# Engineering a Two-Helix Minibinder Against a DUF1540 Domain

The surface covered here is made mostly of loops: two stretches of the target, one carrying acidic side chains among small and apolar ones, the other with a short helical turn. The target is a DUF1540 domain-containing protein from Lachnoclostridium, and the binder is a 67-residue minibinder whose two helices lie across both stretches. Structures and binding effects alike are computed predictions here; none has been measured in a laboratory.

Target sequence: MTDLRCEVCNCAYNDNHLCERKNISVKGPSAESPDATCCDSFCECGHGAKNAVHGEAALETDIYCNAEDCVHNECEKCTAHSIDVRGIGASQPEGTLCATFNCRHGESSYINSSIS

Starting binder sequence: SNRIDQIIELIQILIRLRKQIIKEYRKLRRAIRNGSSRREIRRIRRHIAFYERKFAVRQEALRKLLN

Here is the predicted structure of the unmutated complex.
Amino acid sequence: MTDLRCEVCNCAYNDNHLCERKNISVKGPSAESPDATCCDSFCECGHGAKNAVHGEAALETDIYCNAEDCVHNECEKCTAHSIDVRGIGASQPEGTLCATFNCRHGESSYINSSIS
Amino acid sequence: SNRIDQIIELIQILIRLRKQIIKEYRKLRRAIRNGSSRREIRRIRRHIAFYERKFAVRQEALRKLLN
């Protein structure tokens, strides 16, 4: 399991930057940057009461991910100690991203200049 | 973060997404030129569609911030 911090406050599963889902799915086929990934489990808050079932939010979450070029990806599961999910103004999954994505062969200037 | 910071971030995201899309189209052109299977060409096209959806979502978000 991986520590998940989620900044997508308008997601139905977001509770104070934690996720109420036991697992999430991250998509990013052939992704070479965080912007090419998304949280496929995102559900916009207020889009139907039945989909707003709130479980107990936990820091640790199982993260399944098909971004095979990420250094943290092993057999379509995230092995990072922690990840950060972002999404300014997201109204659908494609508006979100995994900010912790790190490409095995990517240019370091893209990621490292954002982090330092 | 304030509105200007959000606008700058969205523009940077759009640029990075455009670069990814260009790479995928280049891959598609090579696959067609090399006679790759229909299955492989469809796979590349699905990846392009995914990234174009990401671009469109972020473009609309930027449009809303500018208006």

On the target, the first stretch runs from Lys27 to Cys38 and includes Pro29, Glu32 and Asp35. The second runs from Ile88 to Leu97 and includes Glu94. In the starting model, binder helix 1 faces Asp35 and Glu32 with Ile13, Arg16, Leu17, Gln20 and Lys23. Helix 2 lays Phe50 on Lys27, Pro29 and Cys38, while Lys54 hydrogen-bonds to several target backbone positions. Each variant below is built on the running best and compared with it.

## 1. Tryptophan at 16 and 58, isoleucine at 50

This variant puts tryptophan in place of Arg16, isoleucine in place of Phe50 and tryptophan in place of Arg58. Arg16 forms a salt bridge with target Asp35, Phe50 packs against Lys27, Pro29 and Cys38, and Arg58 hydrogen-bonds to the backbone of Gly95.

The variant is predicted to bind more weakly, so the starting design remains the running best. The model gives no dependable placement for the new side chains. Losing the positive charge opposite Asp35 is a plausible cause, but the three edits cannot be separated.

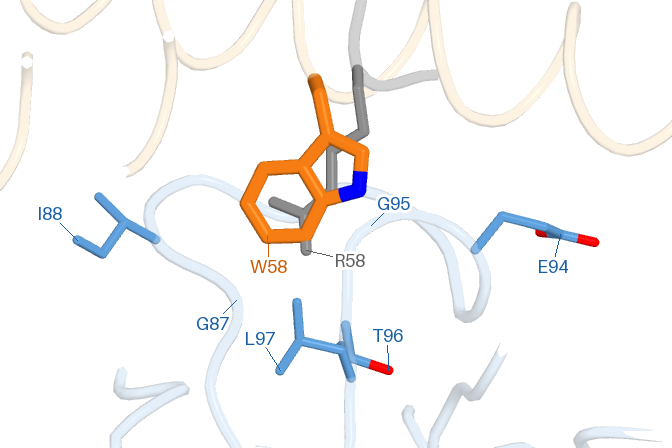
Close-up of tryptophan (orange) in place of binder Arg58 (gray), with target residues including Ile88, Glu94 and Gly95 in blue. Only one of the repeated predictions is pictured each time, with dashes for its possible hydrogen bonds; some don't hold up in repeat predictions, and the text doesn't count them.

## 2. Alanine at 17

Alanine replaces Leu17, a helix 1 residue that packs against target Asp35.

The edit is predicted to be harmless, leaving binding about level, and the running best is unchanged. Ala17 keeps no lasting contact with the target. Probably the leucine contributes little here, since its partner is a charged residue rather than an apolar one.

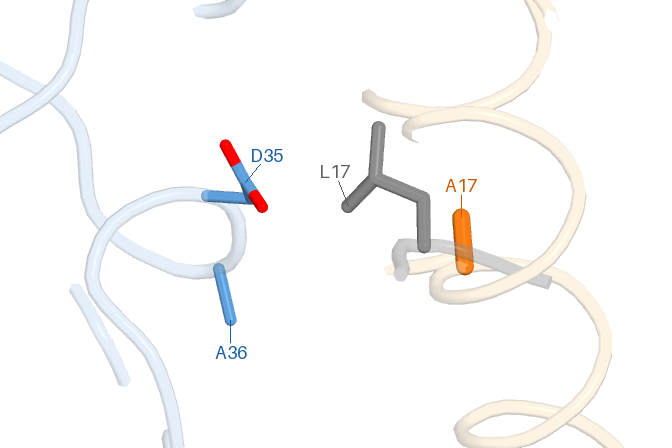
Close-up of alanine in place of binder Leu17, with target Asp35 and Ala36.

## 3. Arginine at 51

Arginine takes the place of Tyr51 on helix 2. The tyrosine hydrogen-bonds to the target backbone at Pro29 and Ala31 and packs on Ala36.

This edit is predicted to be helpful, and the variant becomes the running best. Arg51 hydrogen-bonds to the backbone of Pro29 and Ser30. Elsewhere, Gln6 now packs on Ile88, Ala61 on Gly89, and Gln20 trades the backbone of Ser30 for a hydrogen bond to Ser33. A long, polar side chain likely suits this exposed loop backbone.

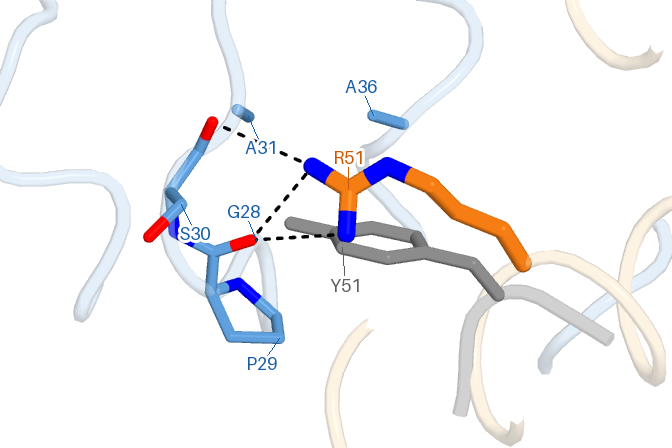
Close-up of arginine in place of binder Tyr51, with target Pro29, Ser30, Ala31 and Ala36.

## 4. Leucine at 24, tyrosine at 51, glutamate at 53

Here leucine replaces Glu24, tyrosine returns in place of Arg51, and glutamate replaces Arg53. Glu24 has no lasting target contact, Arg51 hydrogen-bonds to the backbone of Pro29 and Ser30, and Arg53 forms a salt bridge with target Glu94.

Together the edits are predicted to be very harmful; the running best stands. No reliable placement is available for the new residues. Glutamate at 53 would swap an attraction to Glu94 for a repulsion, which may account for part of the loss.

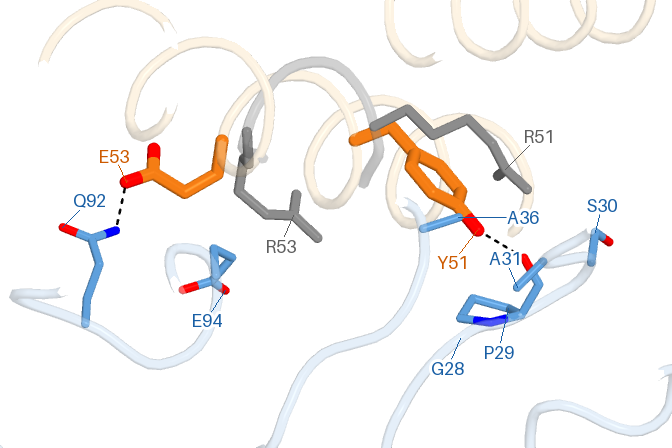
Close-up of tyrosine in place of binder Arg51 and glutamate in place of Arg53, with target Pro29, Ser30, Ala36 and Glu94.

## 5. Phenylalanine at 23

Phenylalanine is introduced in place of Lys23, which makes only slight contact with target Glu32.

Predicted binding is essentially unchanged, and the running best is kept. Phe23 turns to a different part of the target, packing on Ser109 and Tyr110. This new apolar and aromatic contact may compensate for the lost positive charge near Glu32.

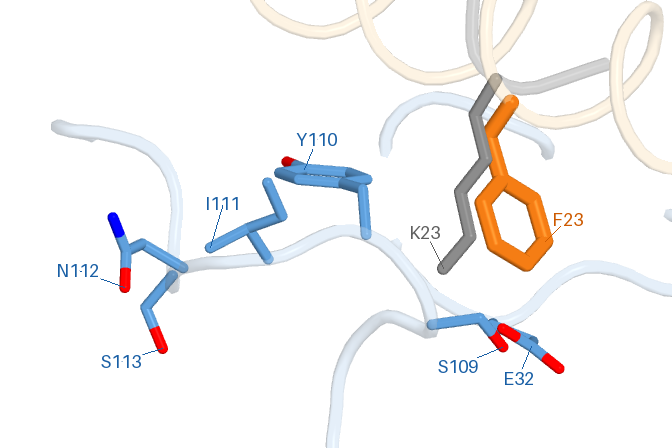
Close-up of phenylalanine in place of binder Lys23, with target Glu32, Ser109 and Tyr110.

## 6. Valine at 13, lysine at 16, asparagine at 24, glutamine at 51

Four edits arrive together: valine in place of Ile13, lysine in place of Arg16, asparagine in place of Glu24 and glutamine in place of Arg51. Ile13 packs on Asp35, Arg16 packs on it and forms a salt bridge with it, Glu24 has no lasting contact, and Arg51 hydrogen-bonds to the backbone of Pro29 and Ser30.

The variant is predicted to bind far more weakly and is not carried forward. The new side chains cannot be placed with confidence. Glutamine is shorter than arginine and uncharged, so a weaker hold on the loop at 51 is possible, though nothing isolates it.

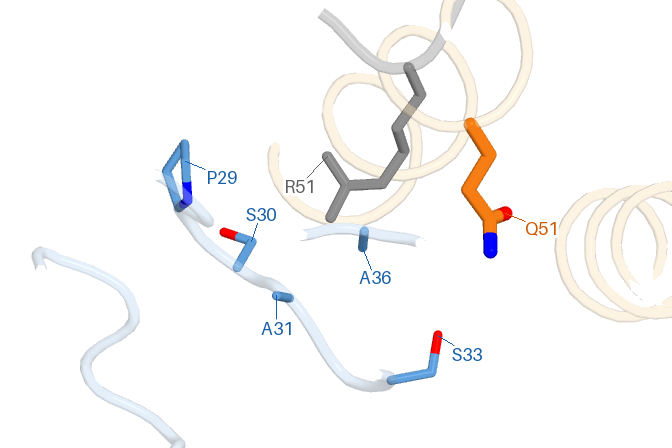
Close-up of glutamine in place of binder Arg51, with target Pro29, Ser30 and Ala36.

## 7. Methionine at 57

Methionine stands in place of Val57, a helix 2 residue packed on target Gln92, Glu94 and Gly95.

Though it is a single edit between apolar residues, it is predicted to be very harmful, and the running best stays. The model offers no trustworthy placement for Met57. The likely problem is size: methionine is longer than valine and may not fit where valine does.

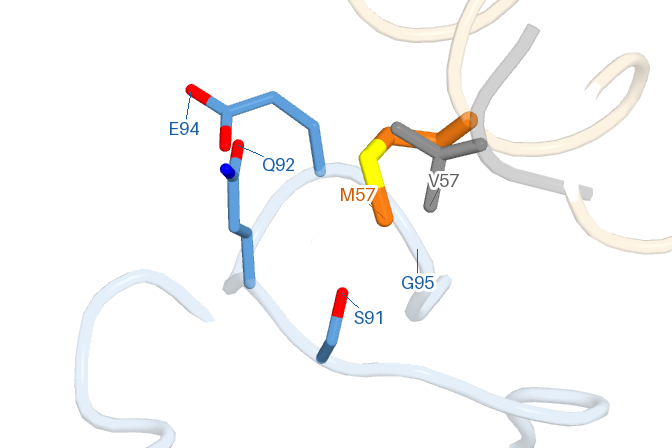
Close-up of methionine in place of binder Val57, with target Gln92, Glu94 and Gly95.

## 8. Aspartate at 6

Aspartate replaces Gln6, near the start of helix 1, where the glutamine packs on target Ile88.

The variant is predicted to bind more tightly and becomes the running best. Asp6 still packs on Ile88, and no other contact changes. The contacts therefore do not explain the gain.

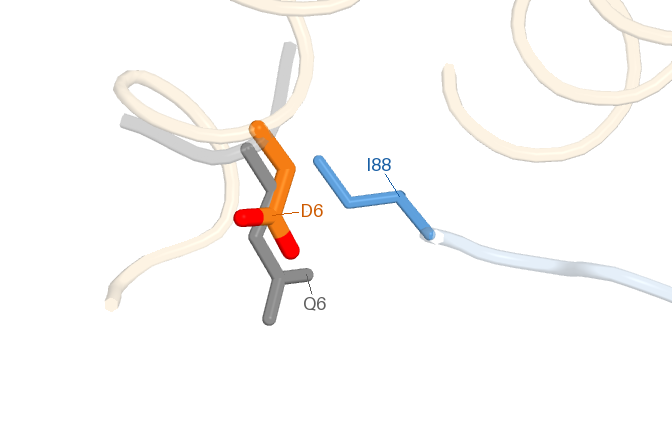
Close-up of aspartate in place of binder Gln6, with target Ile88.

## 9. Glutamine at 9, phenylalanine at 17, asparagine at 20

This variant has glutamine in place of Glu9, phenylalanine in place of Leu17 and asparagine in place of Gln20. Glu9 packs on target Ile88, Leu17 on Asp35, and Gln20 hydrogen-bonds to Ser33.

Much weaker binding is predicted, and the running best remains. None of the three new residues has a dependable placement. Asparagine is shorter than glutamine and may not reach Ser33, but the other two edits could matter as much.

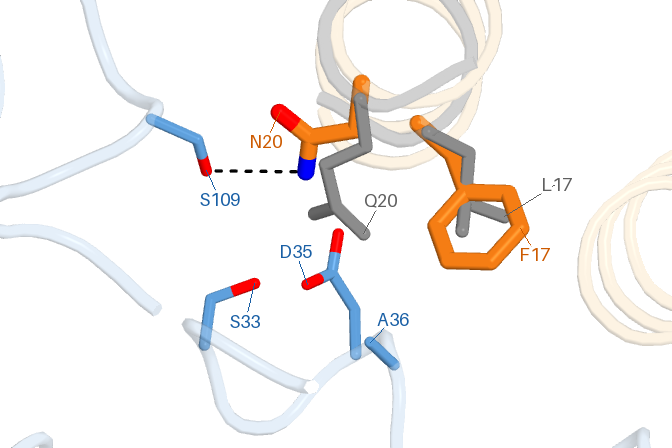
Close-up of asparagine in place of binder Gln20 and phenylalanine in place of Leu17, with target Ser33, Asp35 and Ala36.

## 10. Glutamine at 19

Glutamine replaces Lys19, a helix 1 residue with no lasting target contact.

The edit is predicted to be harmless, with no real change in binding, and the running best is retained. Gln19 makes no lasting contact either, which fits a position lying outside the interface.

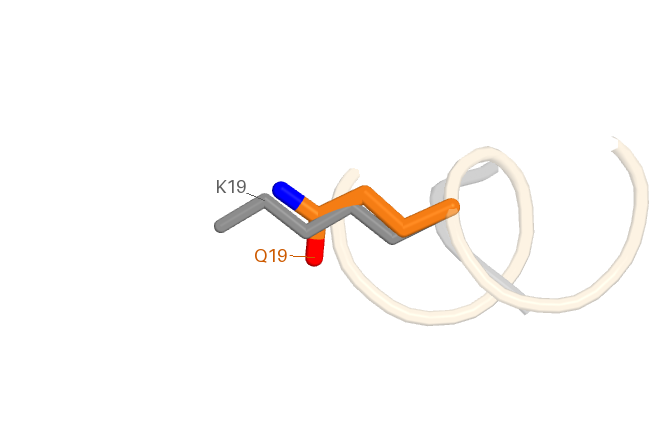
Close-up of glutamine in place of binder Lys19, with no target residue close enough to be drawn.

## 11. Asparagine at 58

Asparagine goes in place of Arg58, which hydrogen-bonds to the target backbone at Ile88 and Gly95 and packs on Gly95.

The edit is predicted to be helpful, and the variant becomes the running best. Yet Asn58 only grazes Glu94 and Gly95, and binder Arg16 no longer packs on Tyr110. With fewer contacts and a better prediction, the gain is left unexplained by the interface.

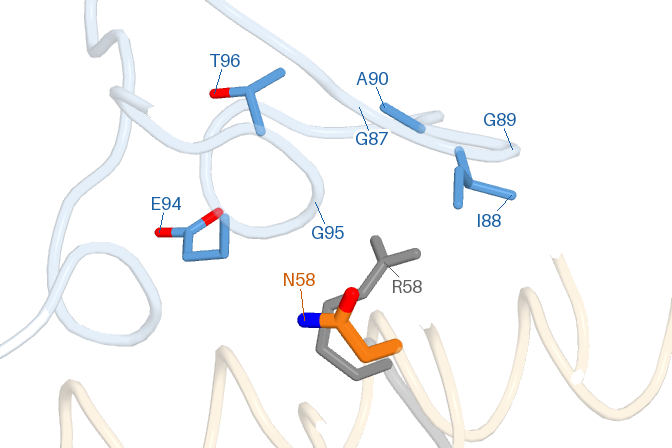
Close-up of asparagine in place of binder Arg58, with target Ile88, Glu94 and Gly95.

## 12. Leucine at 53

Leucine takes the place of Arg53. The arginine forms a salt bridge with target Glu94 but also sits close to Lys27, which carries the same charge.

Predicted binding stays about the same, so the running best does too. Leu53 packs on Glu94. Losing the salt bridge is perhaps offset by relief of the repulsion with Lys27.

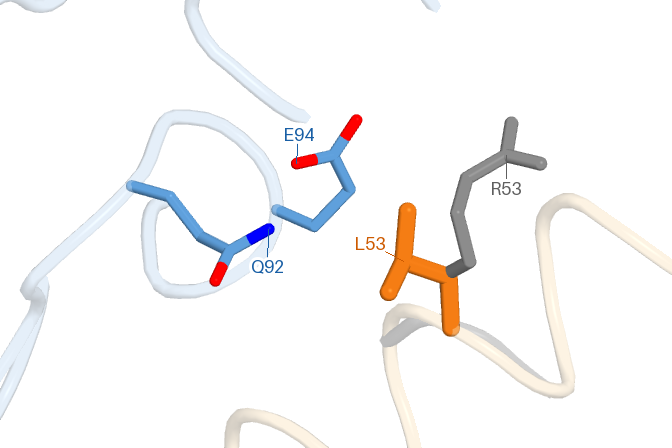
Close-up of leucine in place of binder Arg53, with target Gln92 and Glu94.

## 13. Arginine at 17, alanine at 23, methionine at 50

The edits are arginine in place of Leu17, alanine in place of Lys23 and methionine in place of Phe50. Leu17 packs on target Asp35, Lys23 forms a salt bridge with Glu32, and Phe50 packs on Lys27, Pro29, Ala36 and Cys38.

As a set they are predicted to be harmful, and the running best holds. The binder shifts on the target. Arg17 gains a salt bridge and a backbone hydrogen bond at Asp35, Gln20 moves its hydrogen bond from Ser33 to Asp35, and Val57 packs on Gly95. Against that, Ala23 touches nothing lasting, Met50 packs only on Ala36, and His47 loses Pro29 and Ser30. The loss of phenylalanine's broad aromatic face may contribute.

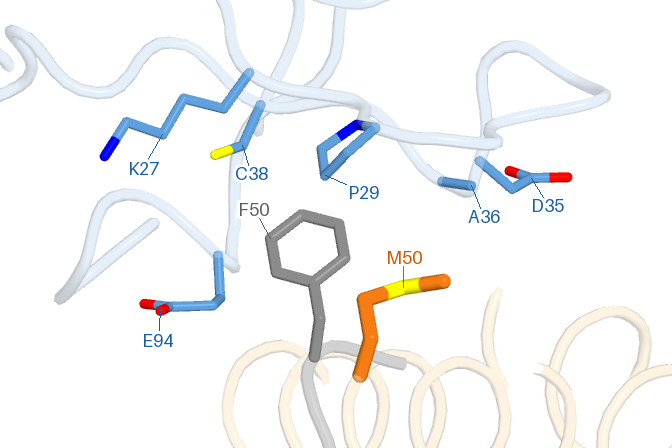
Close-up of methionine in place of binder Phe50, with target Lys27, Pro29, Ala36 and Cys38.

## 14. Leucine at 16, tryptophan at 26, methionine at 50

Leucine replaces Arg16, tryptophan replaces Arg26, and methionine again replaces Phe50. Arg16 packs on and forms a salt bridge with target Asp35, Arg26 has no lasting contact, and Phe50 packs on Lys27, Pro29, Ala36 and Cys38.

Far weaker binding is predicted, and the running best is unchanged. The binder shifts again. Leu16 packs on Asp35 and Ile111, Trp26 finds no lasting contact, and Met50 keeps only Ala36. Ile13 gains Leu97, but Glu9 leaves Ile88 for Arg86 and comes near the like-charged Glu7; Leu10 also loses Ile88, and Gln20 loses Ser33. The missing salt bridge at Asp35 is one probable cost among several.

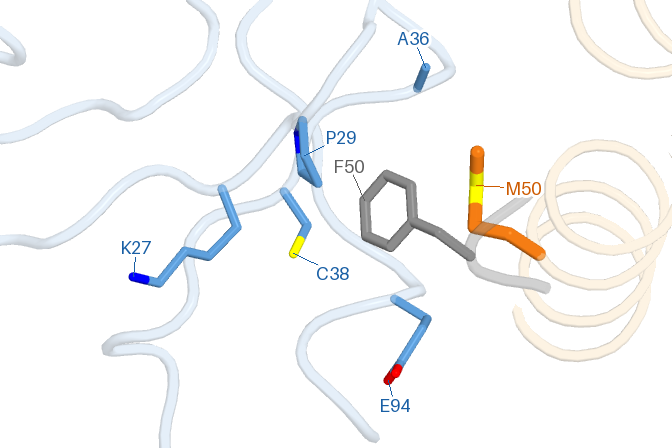
Close-up of methionine in place of binder Phe50, with target Lys27, Pro29, Ala36 and Cys38.

## 15. Alanine at 13, arginine at 23, tyrosine at 50, glutamine at 58

This variant combines alanine in place of Ile13, arginine in place of Lys23, tyrosine in place of Phe50 and glutamine in place of Asn58. Ile13 packs on target Asp35, Lys23 forms a salt bridge with Glu32, Phe50 packs on Lys27, Pro29, Ala36 and Cys38, and Asn58 grazes Glu94 and Gly95.

The combination is predicted to be very harmful and goes no further. Even so, most contacts persist: Ala13 packs on Asp35, Arg23 keeps the salt bridge, and Tyr50 loses Cys38 but hydrogen-bonds to the backbone of Ala36. Gln58 lightly touches Asp35, Glu94 and Leu97. Arg51 gains packing on Ser30, while Lys54 loses its packing on Asp35. These modest changes do not account for so large a drop.

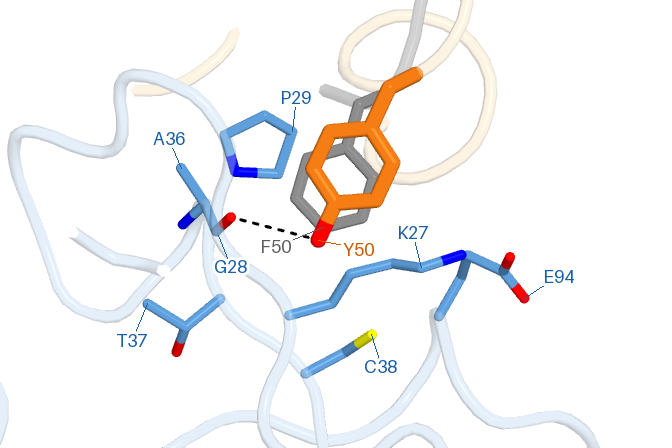
Close-up of tyrosine in place of binder Phe50, with target Lys27, Pro29, Ala36 and Cys38.

## 16. Isoleucine at 9, arginine at 13, aspartate at 36, lysine at 51

Isoleucine replaces Glu9, arginine replaces Ile13, aspartate replaces Ser36 in the loop between the helices, and lysine replaces Arg51. Glu9 packs on target Ile88, Ile13 on Asp35, Ser36 touches nothing lasting, and Arg51 hydrogen-bonds to the backbone of Pro29 and Ser30.

The variant is predicted to bind more tightly and becomes the running best. Ile9 stays on Ile88, Arg13 packs on Asp35 and Leu97 and forms a salt bridge with Asp35, and Asp36 remains free of contact. Lys51 keeps both backbone hydrogen bonds and adds Ala36. Leu17 also gains Ala36, Gln20 gains Glu32, and Ala61 loses Gly89. The new opposite-charge pair at Asp35 probably helps, although the edits are not separated.

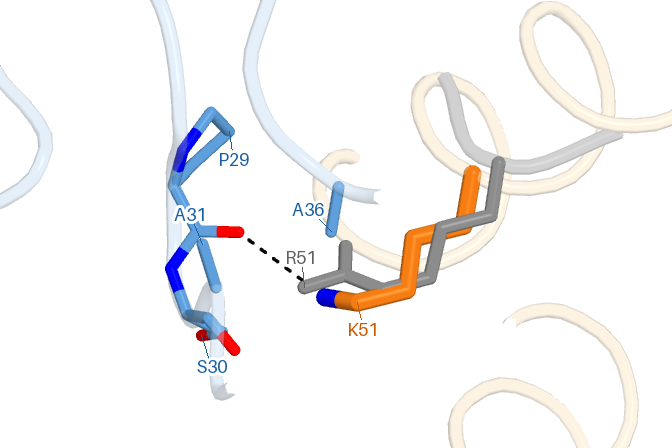
Close-up of lysine in place of binder Arg51, with target Pro29, Ser30, Ala31 and Ala36.

## 17. Arginine at 23, isoleucine at 47 and 61

Arginine is placed at Lys23, isoleucine at His47 and isoleucine at Ala61. Lys23 packs on target Glu32 and forms salt bridges with Glu32 and Glu107. His47 packs on Pro29 and Ser30 and hydrogen-bonds to Ser30, and Ala61 lightly touches Ile88 and Gly89.

The edits are predicted to be helpful together, and the variant becomes the running best. Arg23 keeps the salt bridge to Glu32 only, Ile47 stays packed on Pro29 and Ser30, and Ile61 now packs on Ile88 and Gly89. There are costs: Leu10 loses Ile88, Lys51 loses Ala36 and the backbone of Pro29, and Glu24 comes near the like-charged Glu32. Greater apolar cover over Ile88 from Ile61 is a likely contributor.

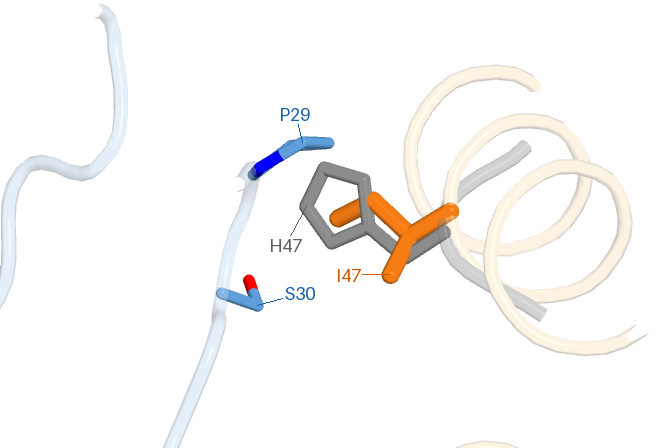
Close-up of isoleucine in place of binder His47, with target Pro29 and Ser30.

## The final design

The last variant is the overall best. It is predicted to bind far more tightly than the starting design, and its interface is modelled with confidence.

Final binder sequence: SNRIDDIIILIQRLIRLRKQIIREYRKLRRAIRNGDSRREIRRIRRIIAFKERKFAVNQEILRKLLN

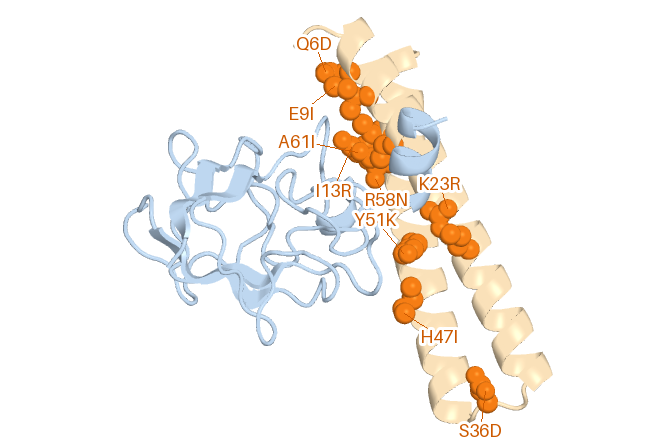
The whole final complex, with the target in pale blue, the binder in pale orange and the side chains that differ from the start as orange spheres.

## What this target wants from a binder

The predictions favor positive charge on helix 1 facing the target's acidic loop. Arg16 and Arg13 both pair with Asp35 in the final model; every variant that replaces Arg16 is predicted to be worse, though always alongside other edits. Position 23 is more tolerant: arginine pairs with Glu32, yet phenylalanine alone is harmless. Gln20 is worth keeping for its contacts with Glu32 and Ser33, although its replacement is tested only in company.

On helix 2, the predictions favor phenylalanine at 50, over Lys27, Pro29 and Cys38. Isoleucine, methionine and tyrosine there all occur in weaker variants, never alone. Valine at 57 has firmer support, because methionine by itself is predicted to be very harmful. Position 51 favors a long, positively charged side chain reaching the loop backbone: arginine improves on tyrosine directly, and lysine is carried forward within a group. Lys54 spans both target stretches with its backbone hydrogen bonds, but no variant tests it.

Around Ile88, apolar side chains at 9 and 61 appear in improved variants, while aspartate at 6 and asparagine at 58 help on their own for reasons the contacts do not show. Positions 17 and 53 tolerate alanine and leucine respectively, so their original contacts seem dispensable.

What to avoid, on these predictions, is a bulkier residue at 57, loss of the aromatic ring at 50, loss of the positive charge at 16, and negative charge facing Glu94 or Glu32. The first rests on a single edit; the others are inferences from combined edits or from the contacts alone.